Biochemist: The target is a secreted protein from Actinomycetes, possibly a single domain of it: MTHPNPFLFLDVDGPLIPFGGPAREFSPSENLPNPLLARVNPALGPRLLSLGCDLVWATTWMADANDCLSPLLGLPDLPVLTWPDSEDDDTRLHWKTPAIVAHAAGRPFVWVDDEITGADRTWVVNHHPGPALLHAVPPSIGLTAHDLDDIATWLREPGITQP

The starting minibinder is: KLSLSEIYAIILLTAEEMAEKYPEFAESFYKLAKKIFGAAARAGKGPSEFFAKLAQEKLEKFLADEKYSEAEKAAMKEYAEEVKKLLLQ

Modelled complex:
């Protein structure tokens, strides 16, 4: 019997579809449902799978991430995080943060997103009893091979994937 | 009749154009863009007029928040008007 894998909660807008900067295109856009999908780096898919995490879509794309993103990355259909349709612009806490912690239920997790703040980090420390890596990426660049190397290094630390 | 992914492209590409025009408000354009698309994705399929209404509803929530300046609110109105125009063409 093996220990449960860490989760990895994956955003799309920013990490997988960079925006707000000079965007690199990895695919001819004429063969895609929209030109933004050309920005998706398909090499990220195998790297994400190699981390040994239970991958979860944590994105406003919701189930459409499985229709549009999973095939481009060579990923299977992933579980989709849901959250209440409640927004609070008066706080710096990201609206995904409580849902992520609830879904993780004490398991180690990585969260990849462009909108993570210090308030999110503090809230996770106070409400999540296990290890967590809140891995912010700049939206103009997105998720890189270097980021995935850093995430893999964190996952190998004692107490993350090993009892 | 636009697919959900075409709606997303309209929303985000327009936000990038607005961020070039008003760089000081770039974060707000992307925040509003993500809120409009989130509502569209939860709703699924519908006519273009329905998605234009969603864009207007999210704009109105933004405008009701007193923390934003009048200049920023005016820029967000311009963004939402362009999104609605493109959705309805």

What is the site like?

Structural biologist: Mostly loops, with some helix. The target offers hydrophobic side chains such as F19, L36 and W61, a basic R39, and many acids, including D13, D64, D114 and E115. All structures and binding effects here are computed, not measured.

Biochemist: Does E16Y, in the binder's first helix, reduce its affinity?

Structural biologist: Yes, predicted affinity falls sharply. E16 forms a salt bridge with target R39 and hydrogen-bonds to the backbone of G20. Tyrosine lacks the charge, and this candidate cannot be placed reliably.

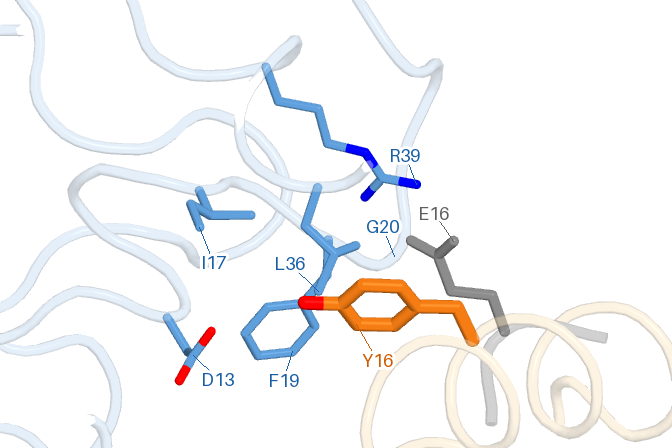
E16Y, with the old side chain gray, the new one orange, and target residues, including G20 and R39, blue. Each close-up shows one of several predicted models, with close polar atoms joined by dashes; some don't hold up in repeat predictions, and the text doesn't count them.

Biochemist: In the model, does K34R in the second helix tighten or loosen the complex?

Structural biologist: Neither; the modelled complex is about as tight, so the starting design remains the current lead. Arginine loses lysine's hydrogen bond to the target's D13 backbone but still touches F19 and pairs with D114 and E115. Positive charge may be what counts.

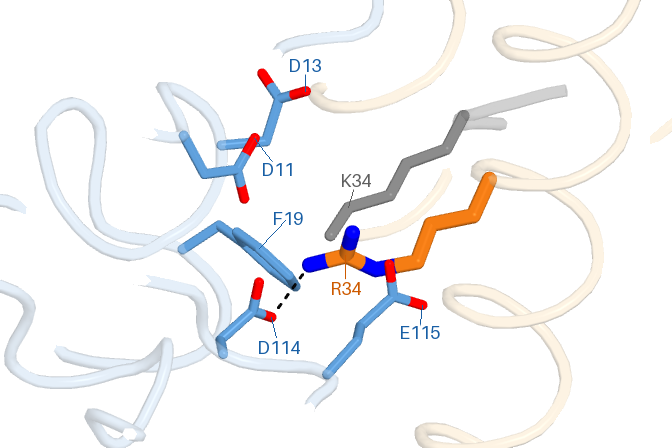
K34R beside target D13, F19, D114 and E115.

Biochemist: Rank K34E against the current lead: which binds more strongly?

Structural biologist: The current lead, by prediction. Glutamate gives up both salt bridges and puts a negative charge near target E115. The binder shifts, consistent with repulsion from this acidic patch.

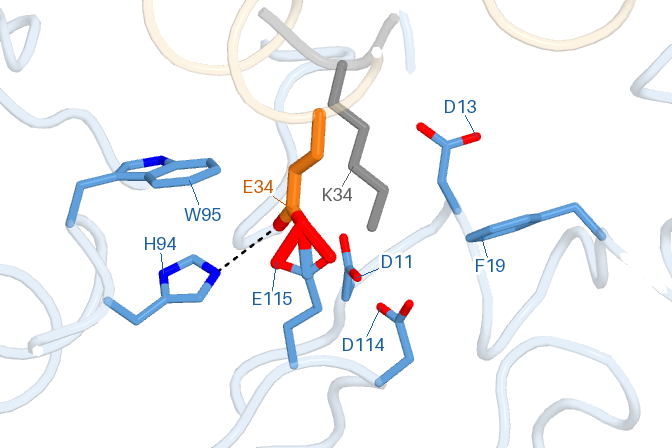
K34E with target W95, D114 and E115.

Biochemist: Would ordering E16W give me a better binder?

Structural biologist: No, it is predicted to be far worse. No dependable pose emerges, and tryptophan's large surface apparently cannot replace glutamate's bonds to target R39 and G20.

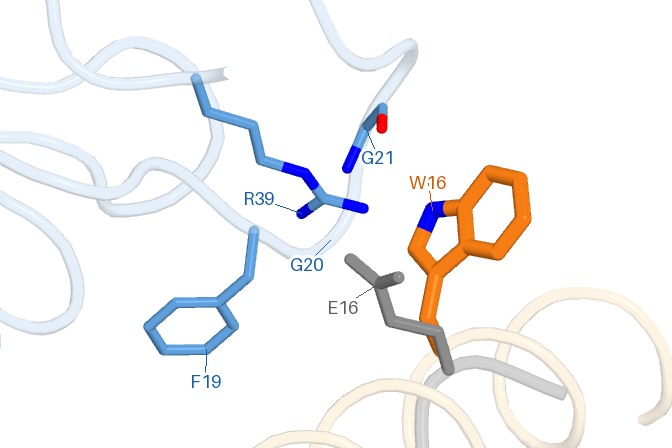
E16W near target F19, G20 and R39.

Biochemist: Is binding better after E16N, or not?

Structural biologist: It's computed to be much worse, again with uncertain placement. Asparagine is small and polar, so bulk alone cannot explain these losses. All three replacements remove the charge facing target R39, the likeliest common cause.

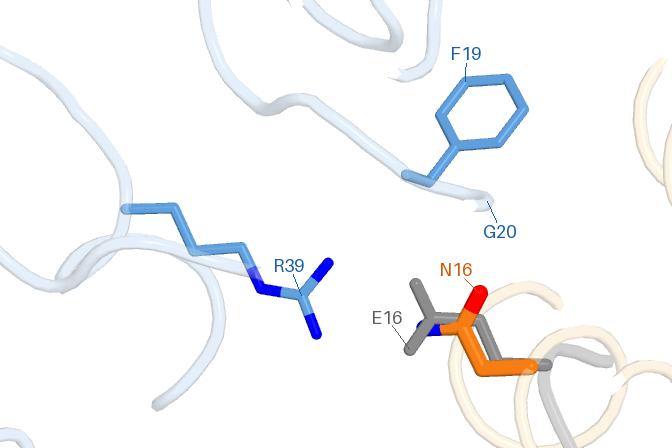
E16N near target F19, G20 and R39.

Biochemist: Does A9R, in the first helix, reduce affinity?

Structural biologist: Yes, predicted affinity decreases. Alanine nestles against target N34, P35 and L36, whereas arginine loses L36. This spot probably suits a small side chain.

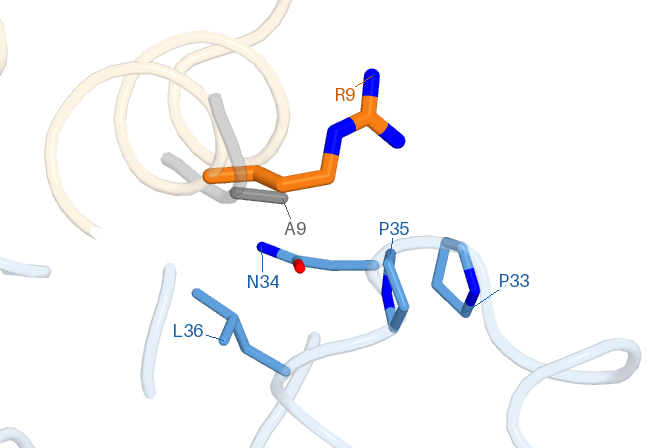
A9R beside target N34, P35 and L36.

Biochemist: Does S48A, in the third helix, tighten or loosen the complex?

Structural biologist: It tightens the modelled complex and becomes the current lead. Neither side chain keeps hold of the target. Elsewhere, binder A41, R42 and K58 gain contacts with target T60, W83 and D89, respectively, while binder F37 leaves target W61. Alanine favors helices and may steady the fold, but that is an inference.

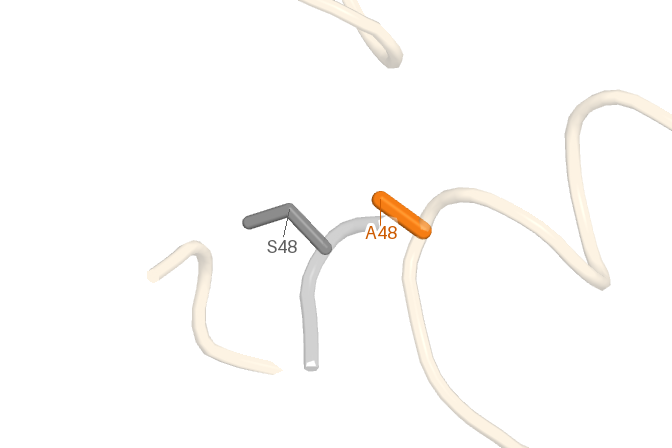
S48A, with no target residue near enough to draw.

Biochemist: Which binds more strongly, the current lead or that design with S5Y in its first helix?

Structural biologist: The current lead, by a wide predicted margin. Tyrosine keeps serine's packing and backbone hydrogen bond with target N34, and adds contacts with W61, D64 and C68. Those contacts don't explain the loss, though crowding is possible.

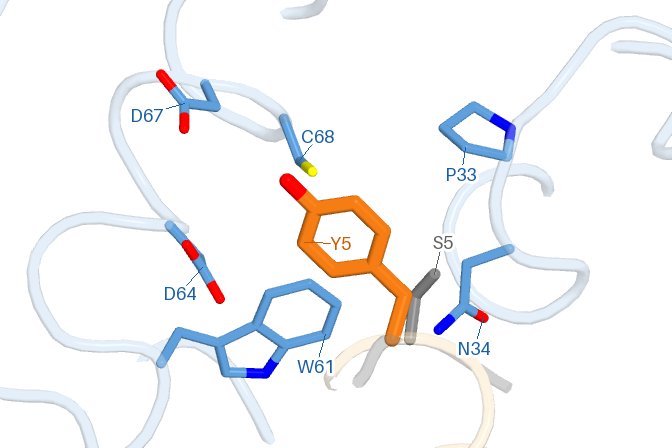
S5Y among target N34, W61, D64 and C68.

Biochemist: Would E6Q, next door, give me a better binder?

Structural biologist: Yes, a better one is predicted, so E6Q joins S48A in the current lead. Glutamate has no lasting contact, and glutamine only grazes target P33 and N34. Binder Y8 also gains packing and a hydrogen bond with target T60, so the benefit may be indirect.

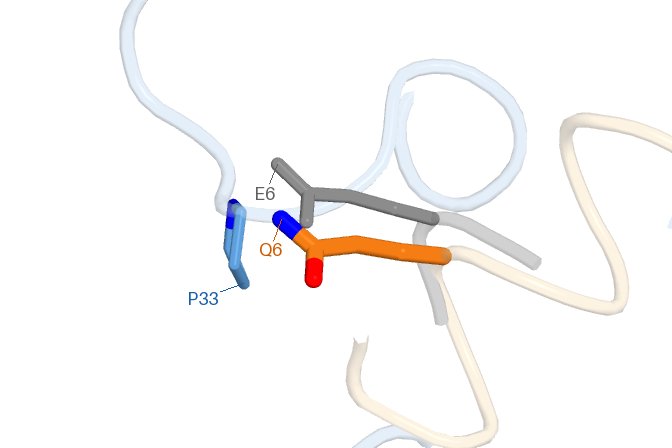
E6Q near target P33.

Biochemist: Is binding better after Y30Q, in the second helix?

Structural biologist: No, predicted binding is far worse. Tyrosine lies against target F19 and G20, but glutamine reaches only F19. Binder Y8 and K45 also lose hydrogen bonds around target T60. The broad ring may help seat the whole binder.

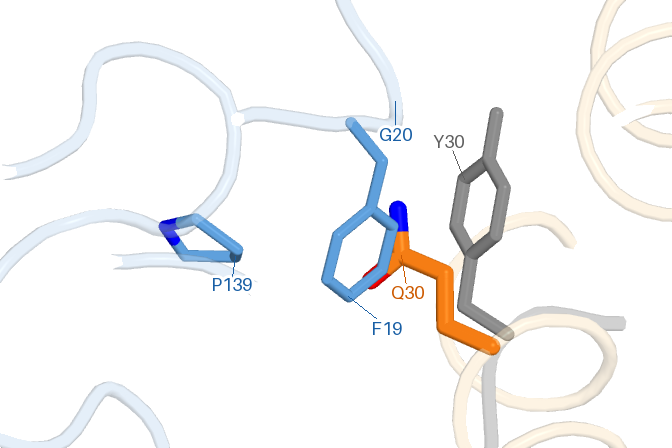
Y30Q beside target F19 and G20.

Biochemist: Does K45Y, in a binder loop, reduce affinity?

Structural biologist: Yes, computed affinity drops steeply. Lysine hydrogen-bonds to the target backbone at T60 and W61 and rests against M62. Tyrosine makes no sustained contact, and new salt bridges elsewhere apparently cannot compensate.

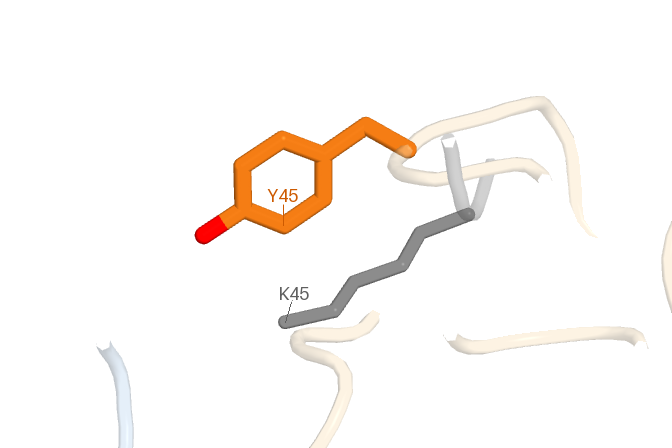
K45Y, with the old binder laid onto the new pose and no target residue within drawing range.

Biochemist: And does K45S tighten or loosen the complex?

Structural biologist: It greatly loosens the modelled complex. Serine also loses lysine's contacts. Since both large and small replacements suffer, the position seems to need lysine's reach and its charged amine, a good partner for backbone carbonyls.

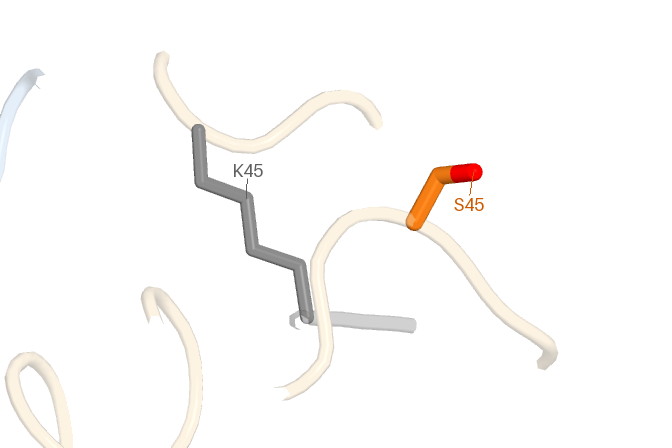
K45S, with the old binder overlaid on the new pose and no target residue close enough to show.

Biochemist: How does F37L, in the second helix, rank against the current lead?

Structural biologist: The current lead is predicted to bind more strongly. Phenylalanine presses against target T60, while leucine merely brushes T60 and D13. Binder L12 also trades target F19 for D13. Leucine probably fills the space less well.

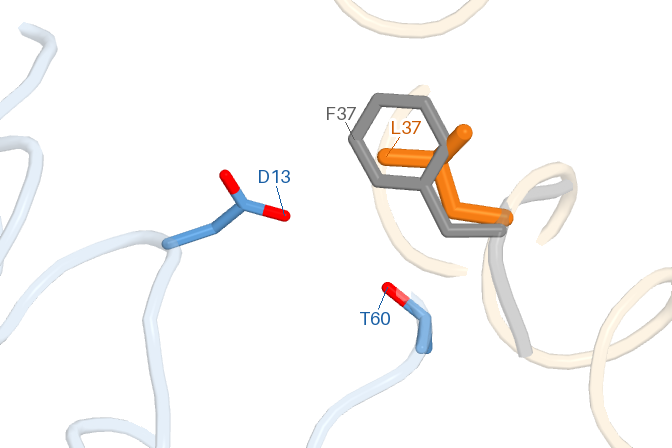
F37L near target D13 and T60.

Biochemist: Would ordering L4Y, in the first helix, get me a better binder?

Structural biologist: Yes, this candidate is expected to bind better and becomes the current lead. Leucine touches target D64, and tyrosine adds W61, plausibly a favorable meeting of aromatic rings. Binder Y8 also leaves target T60, hydrogen-bonding to D13 and meeting I17 and L36, which may contribute.

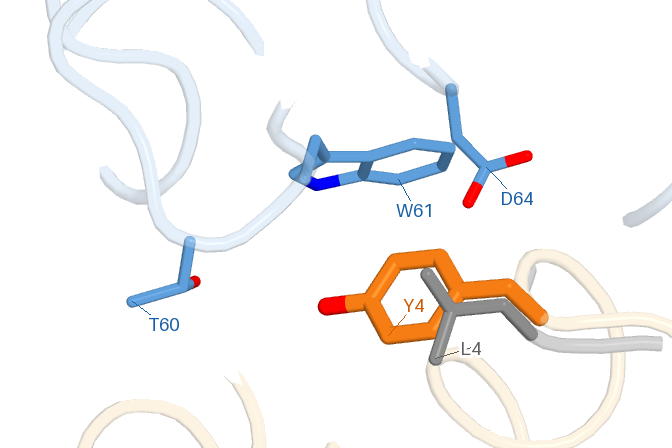
L4Y beside target W61 and D64.

Biochemist: Is binding better after R42F, in the second helix?

Structural biologist: No, predicted binding is about the same, so arginine stays. It pairs with target D88 and lies against W95, whereas phenylalanine contacts P84 and D85. Binder K35 also loses its salt bridge to target D90. The new packing may offset the lost charge pairs.

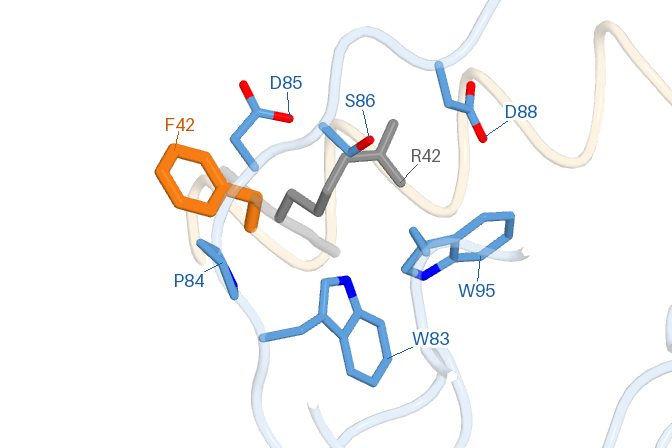
R42F among target P84, D85, D88 and W95.

Biochemist: Which candidate ranks highest overall?

Structural biologist: L4Y+E6Q+S48A, which has a confidently modelled interface and is predicted to bind far better than the start: KLSYSQIYAIILLTAEEMAEKYPEFAESFYKLAKKIFGAAARAGKGPAEFFAKLAQEKLEKFLADEKYSEAEKAAMKEYAEEVKKLLLQ

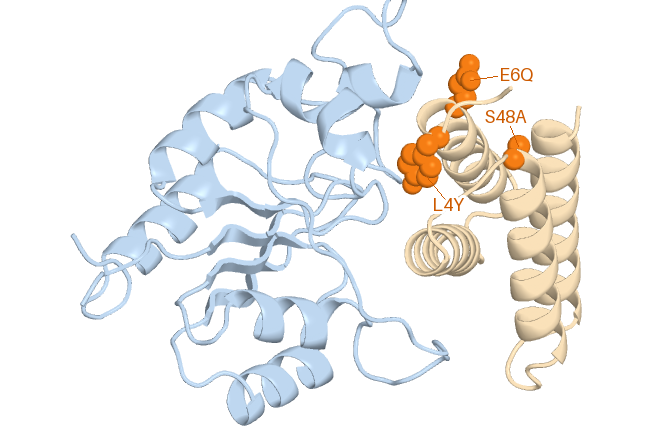
The final complex, with the target pale blue, the binder pale orange and the L4Y+E6Q+S48A side chains as orange spheres.

Biochemist: So what does this target want from a binder?

Structural biologist: The predictions favor three charged anchors on the binder: glutamate at 16 for target R39, lysine or arginine at 34 for target D114 and E115, and lysine at 45, which in the final design reaches the target's W61 backbone and D64.

They also favor aromatic rings at binder positions 4, 30 and 37, against target W61, F19 and T60, respectively. Binder Y8, L12 and L13 cover target L36, though no edit tests them. Small residues are preferred at binder positions 5 and 9, glutamine at 6 and alanine at 48, while 42 accepts arginine or phenylalanine.

They argue against neutralizing 16 or 45, reversing the charge at 34, removing the rings at 30 or 37, and adding bulk at 5 or 9, even when it brings more contacts.